# Antibody Fv mutations against a UBP-type zinc finger domain-containing protein

The target was a UBP-type zinc finger domain-containing protein from Actinomycetes.

Target sequence: MAAAVSPNGSAPRCDHLDGLSPVPPRSDGCHSCQELGAGWVALLVCESCGWVACSDDSPNQHAKAHYEETDHPIARALEQGTRPRWCYVHRRPV

Starting Fv, numbered sequentially along each chain: VH: EVQLVQSGAEVKKPGESLKISCKGSGYTFTDRSIGWVRQMPGEGLEWLGIILPRRSETKYSPSFQGQVTISVDKSINTAYLHWSSLKASDTAMYFCARRSELLDSRGRPVFAFDPWGQGTLVTVSS VL: EIQMTQSPSTLSASVGDRVTITCRASQSISDKLAWYQQKPGKAPKLLIYKASNLLSGVPSRFSASGSGTEFTLTISGLQPDDFATYYCQQEYRGGWAFGQGTKVEIK

Here is the predicted structure of the unmutated complex.
């Protein structure tokens, strides 16, 4: 999904979306947070492997840690809907 | 099968340092957190802190923050509880425990603690 | 942050009695509560997880219920092996939090 744009413009295309296939989430919670007894604000799903981890506005930011460990660049919100995806390389919604 | 084996009892004097150990076996050490629990003579269980070994992420009980250090050595599947300077009030039994691998009916993790180590008695006296 | 309060602190009972131990959380923890049994000089043993589920091998005389802030552990037909201290433990938020324990003693 493209980033939000002004009425008369568009965001640059993110080529990290190329070749992605739908991947089901591997869990319904952030495993690392659960192991620590910690909470999260929201959950993201890695579009490359389905790993579920807490969002970057969460105390532990495990989704960002997953990107740092795997180089998987695209994450989406676990919740259903039309939410934009996030690209960690471009640091913007895509 | 899954076991946590702790180091032996310690008799120490105030001001000395101490590191006690908890070795995990029978599971993937980096995937399950290890917690430390204190039990002073005749008292209840007190949480000290927990560590998730993969990235050495720790969370300490507010009551014990700064009083002990929890660490791991992943190469030997071992967690540690460390005091830089013991006090007589540190006299207690110390347990390590692992987050359970149990799943609920929907396949979600259950975060109770199982198994527990056998305990390490630490006696600090003048 | 979440405090767990057990009652009673000590309970005297005879073999065959029905005993009930209560654990209260300072705020809702849903069903995220475990119960442990500990005998002197031994490590705690897990009995109950998710408020009401018996761990495999735990005798059926043990039962537990509760949700939110109020939880109970019941032993129906107390046996000699059941004289021990029982702890509840929150497993939802704020990490670990144990109740102060309930010692079940022979009358």
């Amino acid at each position: 999904m493209a980033a939000a744009v002004s009425p008369n413009g568009s965001a640059p295309r993110c080529d990290h979306l190329d070749g992605l296939s739908p991947v089901p989430p591997r869990s319904d919670g952030c495993h690392s947070c659960q192991e620590l007894g910690a909470g999260w604000v929201a959950l993201l799903v890695c579009e490359s492997c389905g790993w579920v981890a807490c969002s970057d506005d969460s105390p532990n930011q495990h989704a960002k840690a997953h990107y740092e460990e795997t180089d998987h660049p695209i994450a989406r919100a676990l919740e259903q809907g039309t939410r934009p995806r996030w690209c960690y390389v471009h640091r913007r919604p895509v | 099968e899954v076991q946590l084996v702790q180091s032996g009892a310690e008799v120490k004097k105030p001001g000395e340092s101490l590191k006690i150990s908890c070795k995990g076996s029978g599971y993937t050490f980096t995937d399950r957190s290890i917690g430390w629990v204190r039990q002073m003579p005749g008292e209840g269980l007190e949480w000290l802190g927990i560590i998730l070994p993969r990235r050495s992420e720790t969370k300490y009980s507010p009551s014990f923050q700064g009083q002990v250090t929890i660490s791991v050595d992943k190469s030997i599947n071992t967690a540690y509880l460390h005091w830089s300077s013991l006090k007589a009030s540190d006299t207690a039994m110390y347990f390590c425990a692992r987050r359970s691998e149990l799943l609920d009916s929907r396949g979600r993790p259950v975060f109770a603690f199982d198994p527990w180590g056998q305990g390490t008695l630490v006696t600090v006296s003048s | 942050e979440i405090q767990m309060t057990q009652s009673p602190s000590t309970l005297s009972a005879s073999v065959g009695d029905r005993v009930t131990i209560t654990c209260r959380a300072s705020q809702s923890i849903s069903d995220k509560l475990a119960w442990y049994q500990q005998k002197p000089g031994k490590a705690p043993k897990l009995l109950i997880y998710k408020a009401s589920n018996l761990l495999s091998g735990v005798p059926s005389r043990f039962s537990a219920s509760g949700s939110g802030t109020e939880f109970t552990l019941t032993i129906s037909g107390l046996q000699p092996d059941d004289f021990a201290t029982y702890y509840c433990q929150q497993e939802y938020r704020g990490g670990w939090a144990f109740g102060q324990g309930t010692k079940v003693e022979i009358k």

All structures and binding effects were predicted computationally rather than measured.

## CDR-H3 and its surroundings

In round 1, per the model, mutating VH arginine 99 to lysine probably enhanced recognition of the target. Arg99, in CDR-H3, had only rested against Glu35 in a target helix. Lysine kept that contact and added a salt bridge, which may have outweighed the loss of packing between VH Ile50 and target Leu36. The mutation was carried forward.

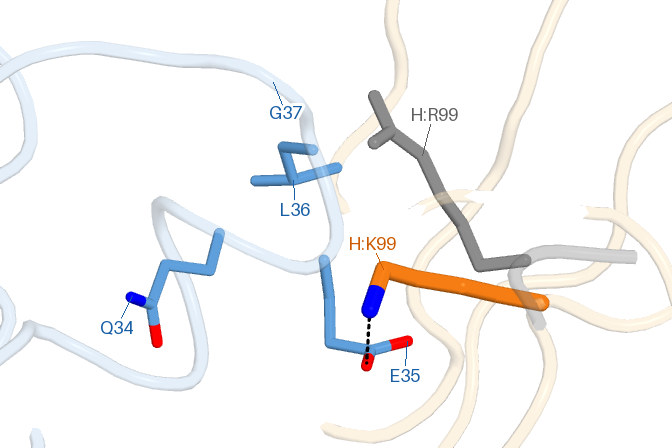
VH arginine 99 to lysine near target Gln34 to Gly37, with the old side chain gray, the new one orange and target residues blue. The close-ups each come from a single predicted structure, whose polar contacts are dashed; the discussion ignores those that don't recur across predictions.

Round 2 changed VH lysine 99 to glutamate and VH arginine 106 to tyrosine, and the takeaway was that predicted binding deteriorated. No reliable pose emerged. Lys99 had paired with target Glu35, while Arg106 had only grazed target Asp28. Repulsion between the two glutamates was a plausible cause, though the tyrosine could have contributed.

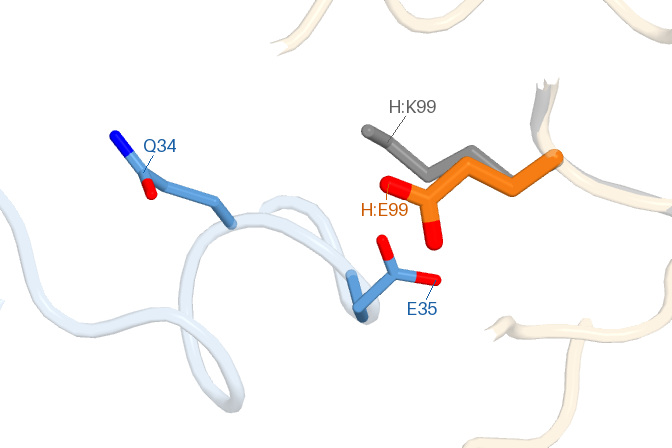
VH lysine 99 to glutamate, overlaid on the earlier pose beside target Gln34 and Glu35.

In round 3, mutating VH lysine 99 to arginine, VH arginine 108 to phenylalanine and VL tryptophan 96 to phenylalanine was predicted to render the binder far more potent than the best design so far. Arg99 traded the salt bridge for hydrogen bonds to the backbone of target Gln34 and Glu35. VH 108, which had touched only target Asp28, now lay along Arg26, Ser27 and Asp28, suggesting that a flat ring suited this loop. VL Phe96 gave up the tryptophan's contact with target Leu36, while VH Ile50 regained its own. All three mutations were kept, and none could be credited alone.

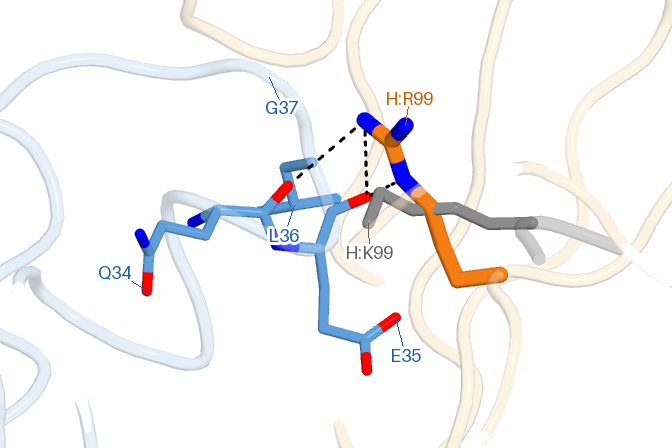
VH lysine 99 to arginine, with target Gln34, Glu35, Leu36 and Gly37.

## The VH loops across the target helices and Arg26 to Asp28

With VH arginine 32 to tyrosine, VH isoleucine 51 to methionine and VH phenylalanine 108 to glutamate in round 4, modelled association seemed to deteriorate sharply. The complex could not be placed with confidence. Arg32, in CDR-H1, had formed a salt bridge with target Glu35, whereas Ile51 had scarcely reached Leu36. Removing that charge pair and replacing the ring with an acid near target Asp28 were both likely liabilities.

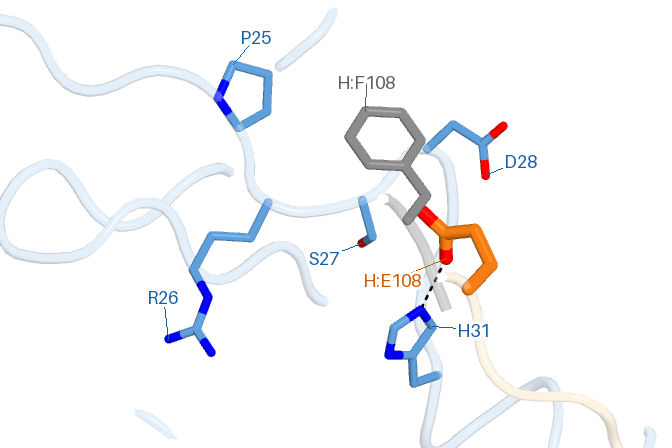
VH phenylalanine 108 to glutamate, with target Pro25 to Asp28 and His31.

Round 5 took VH glutamate 57 to tyrosine and VH phenylalanine 108 to leucine, which, per the model, probably impaired recognition severely. In CDR-H2, Tyr57 still lay against target Leu36 and His62 but lacked the glutamate's hydrogen bond to His62. Leu108 reached target Ser27 and Asp28 but not Arg26. Either loss may have mattered, and other contacts with target Asp28, Leu36 and Trp40 also disappeared.

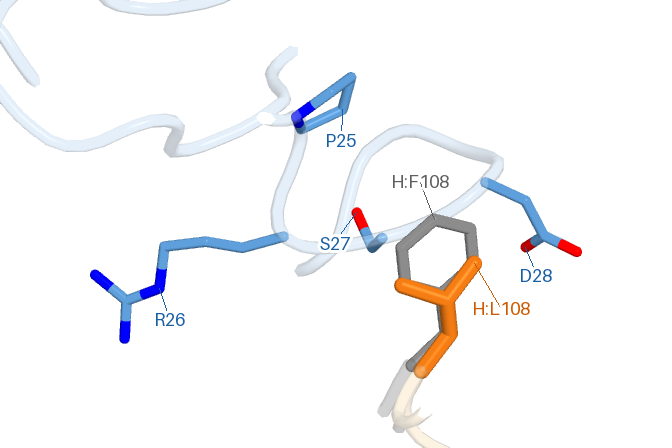
VH phenylalanine 108 to leucine, with target Pro25, Arg26, Ser27 and Asp28.

For round 6, which changed VH isoleucine 50 to tyrosine, VH leucine 52 to phenylalanine and VL arginine 93 to leucine, the prediction was that binding deteriorated greatly. No dependable pose was found. Ile50 and Leu52 had both met target Leu36, with Leu52 also covering Ser32 and Glu35, and VL Arg93 had leaned on target Trp40. Two aromatic rings may have overcrowded the space around Leu36.

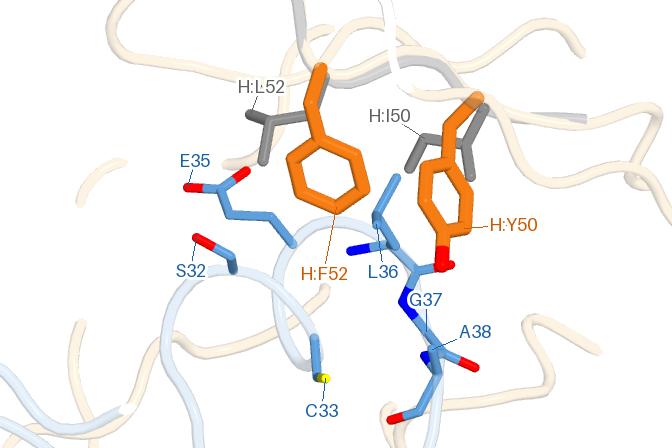
VH leucine 52 to phenylalanine and isoleucine 50 to tyrosine, overlaid on the earlier pose near target Ser32, Cys33 and Glu35 to Ala38.

In round 7, VH arginine 55 to lysine with VH phenylalanine 111 to tyrosine was expected to leave the binder about as potent as the best design so far. Arg55 had touched target Ala65 and paired with Glu68; lysine paired with Glu69 instead, so this acidic helix appeared to accept either base. Tyr111 preserved the ring's packing on target His31, Gln34 and Glu35 and added hydrogen bonds to His31 and Gln34. Neither mutation was retained.

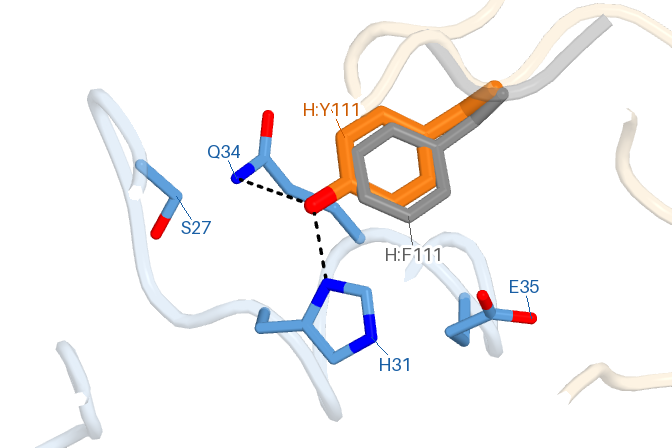
VH phenylalanine 111 to tyrosine, with target Ser27, His31, Gln34 and Glu35.

With VH isoleucine 50 to methionine, VH glutamate 57 to tyrosine and VH phenylalanine 111 to tyrosine in round 8, predicted association seemed to deteriorate markedly. Met50 maintained contact with target Leu36, and Tyr111 behaved as in round 7. Tyr57 again lacked the hydrogen bond to target His62. Its presence in two large setbacks made it the main suspect, although it was never tested alone.

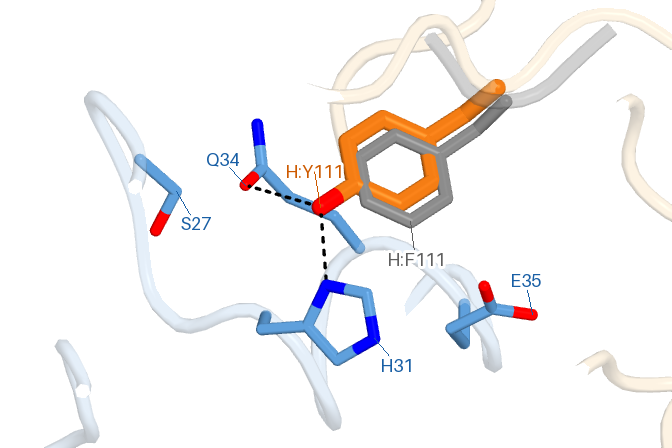
VH phenylalanine 111 to tyrosine, shown against target Ser27, His31, Gln34 and Glu35.

## Around target Glu35 and Gly37

In round 9, per the model, VH serine 33 to leucine probably impaired recognition. Ser33, in CDR-H1, had hydrogen-bonded to target Glu35 through both backbone and side chain. Leucine merely packed against it, and the salt bridge from VH Arg32 was lost, although VH Arg99 gained one. The bulkier side chain may have disturbed the close approach to Glu35.

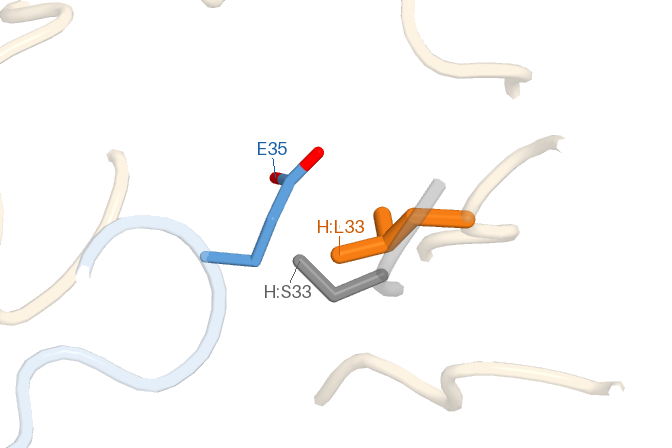
VH serine 33 to leucine, with target Glu35.

Round 10 mutated VH arginine 99 and VH phenylalanine 108 each to tyrosine, and the computed takeaway was that binding deteriorated substantially. Tyr108 covered the same target loop as phenylalanine. Tyr99 still touched target Glu35 but had neither the positive charge nor the hydrogen bonds to the backbone of Gln34 and Glu35, making it the likelier cause.

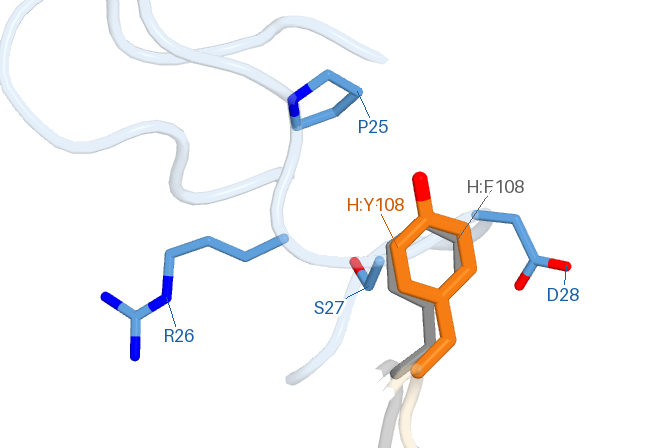
VH phenylalanine 108 to tyrosine, with target Pro25 to Asp28.

In round 11, VH serine 33 to alanine with VL glycine 94 to alanine was predicted to render the binder more potent than the best design so far. Ala33 lost the hydroxyl's hydrogen bonds but, unlike leucine, kept its backbone bond to target Glu35, suggesting that small size mattered more than polarity. VL Ala94, in CDR-L3, preserved the backbone-to-backbone hydrogen bond with target Gly37. These contacts did not explain the gain. Both mutations were carried forward.

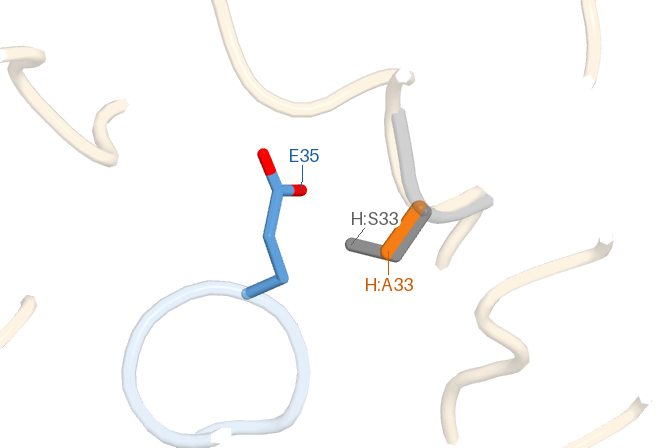
VH serine 33 to alanine, with target Glu35.

With VH arginine 99 to leucine, VH glycine 107 to asparagine and VL glycine 95 to arginine in round 12, modelled association seemed to deteriorate steeply. No pose could be trusted. Leucine could not supply Arg99's side-chain hydrogen bonds to target Gln34 and Glu35. VH Gly107 had only brushed target Arg26, but VL Gly95 had bonded to the backbone of target Gly37, where an arginine may not have fitted.

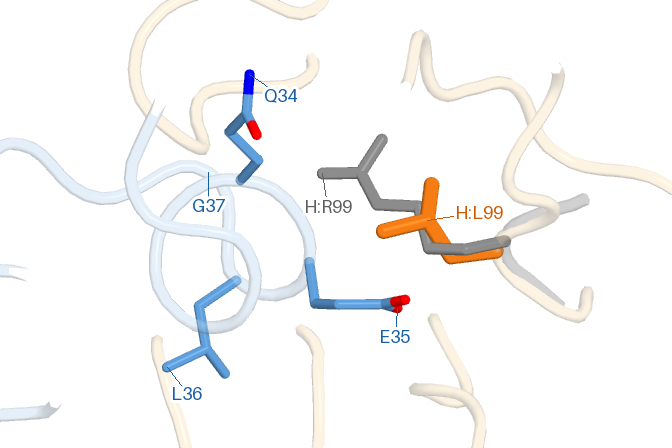
VH arginine 99 to leucine, overlaid on the earlier pose near target Gln34 to Gly37.

## Along target His31 to Leu36

Round 13 changed VH isoleucine 50 to valine and VH phenylalanine 111 to leucine, which, per the model, probably impaired recognition. Val50 still met target Leu36. Leu111 kept target Gln34 and Glu35 but no longer reached His31, and VH Arg106 left target Asp28. Reduced coverage by the smaller side chains was a plausible explanation.

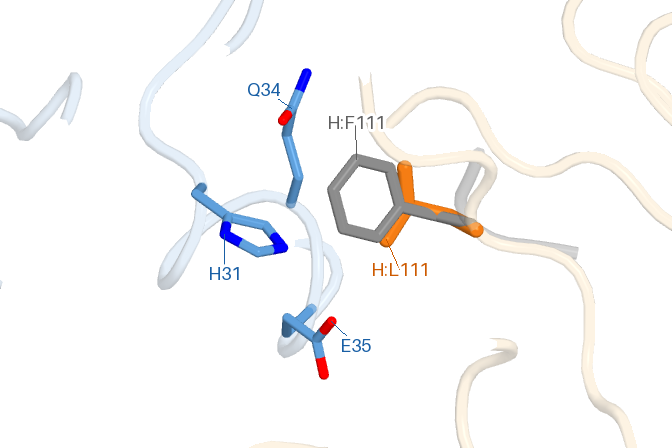
VH phenylalanine 111 to leucine, with target His31, Gln34 and Glu35.

For VH arginine 99 to asparagine in round 14, the prediction was that binding deteriorated. The short, neutral side chain hardly reached target Glu35 and made neither of the arginine's hydrogen bonds to the target backbone. VH Arg32 also lost its salt bridge to Glu35. This single mutation supported a need for a long, basic residue at VH 99.

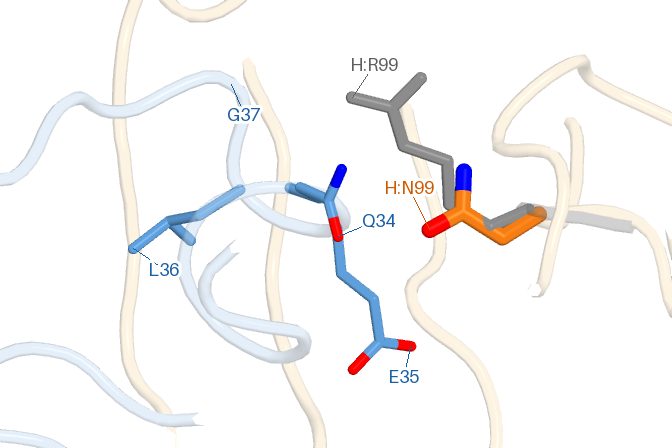
VH arginine 99 to asparagine, with target Gln34, Glu35, Leu36 and Gly37.

In round 15, VH phenylalanine 111 to tyrosine alone was expected to leave the binder about as potent as the best design so far. The ring kept its packing, and tyrosine again added hydrogen bonds to target His31 and Gln34. These may only have offset the cost of stripping water from the hydroxyl. Phenylalanine was retained.

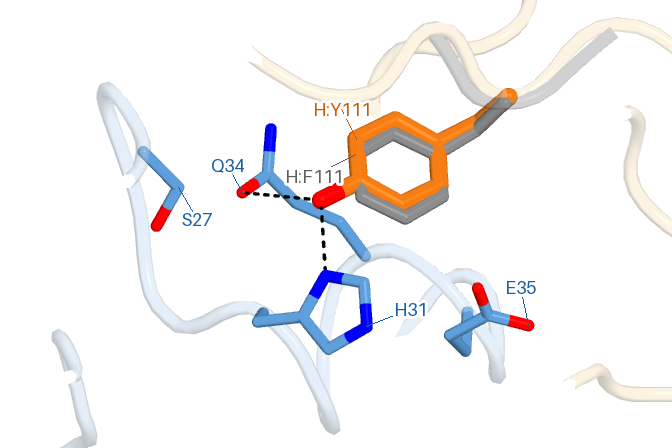
VH phenylalanine 111 to tyrosine, beside target Ser27, His31, Gln34 and Glu35.

## The whole interface

The round 11 design was the best overall, with a confidently modelled interface and far better predicted binding than the start. It carried VH serine 33 to alanine, VH arginine 108 to phenylalanine, VL glycine 94 to alanine and VL tryptophan 96 to phenylalanine, with VH 99 back at arginine.

Final Fv: VH: EVQLVQSGAEVKKPGESLKISCKGSGYTFTDRAIGWVRQMPGEGLEWLGIILPRRSETKYSPSFQGQVTISVDKSINTAYLHWSSLKASDTAMYFCARRSELLDSRGFPVFAFDPWGQGTLVTVSS VL: EIQMTQSPSTLSASVGDRVTITCRASQSISDKLAWYQQKPGKAPKLLIYKASNLLSGVPSRFSASGSGTEFTLTISGLQPDDFATYYCQQEYRAGFAFGQGTKVEIK

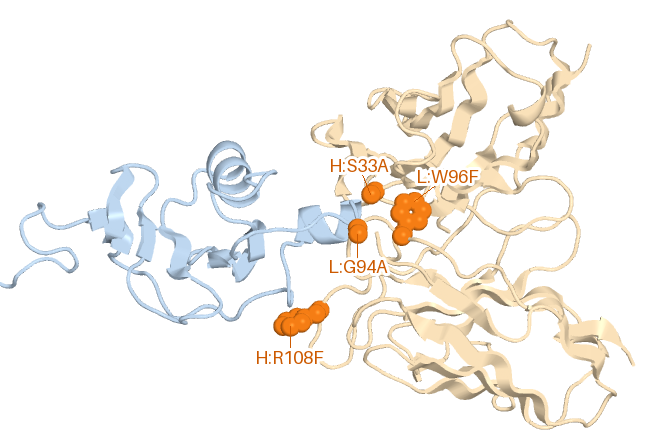
The final complex, with the target pale blue, the binder pale orange and side chains that differ from the start as orange spheres.

The predictions favored an interface centered on target Glu35, with arginine or lysine at VH 99, arginine at VH 32 and a small residue at VH 33. They also favored phenylalanine at VH 108 along target Arg26 to Asp28, and phenylalanine or tyrosine at VH 111 against His31 and Gln34. The best design met target Leu36 with aliphatic VH Ile50 and Leu52, His62 with VH Glu57, the helix bearing Glu69 with VH Arg54 and Arg55, and Gly37 with the backbone of small residues at VL 94 and 95.

The clearest things to avoid were leucine at VH 33 and the loss of a long, basic side chain at VH 99. On weaker evidence from combined mutations, the predictions also disfavored acids facing target Asp28 or Glu35, tyrosine at VH 57, leucine at VH 108 or 111, and added bulk at VH 50, VH 52 or VL 95.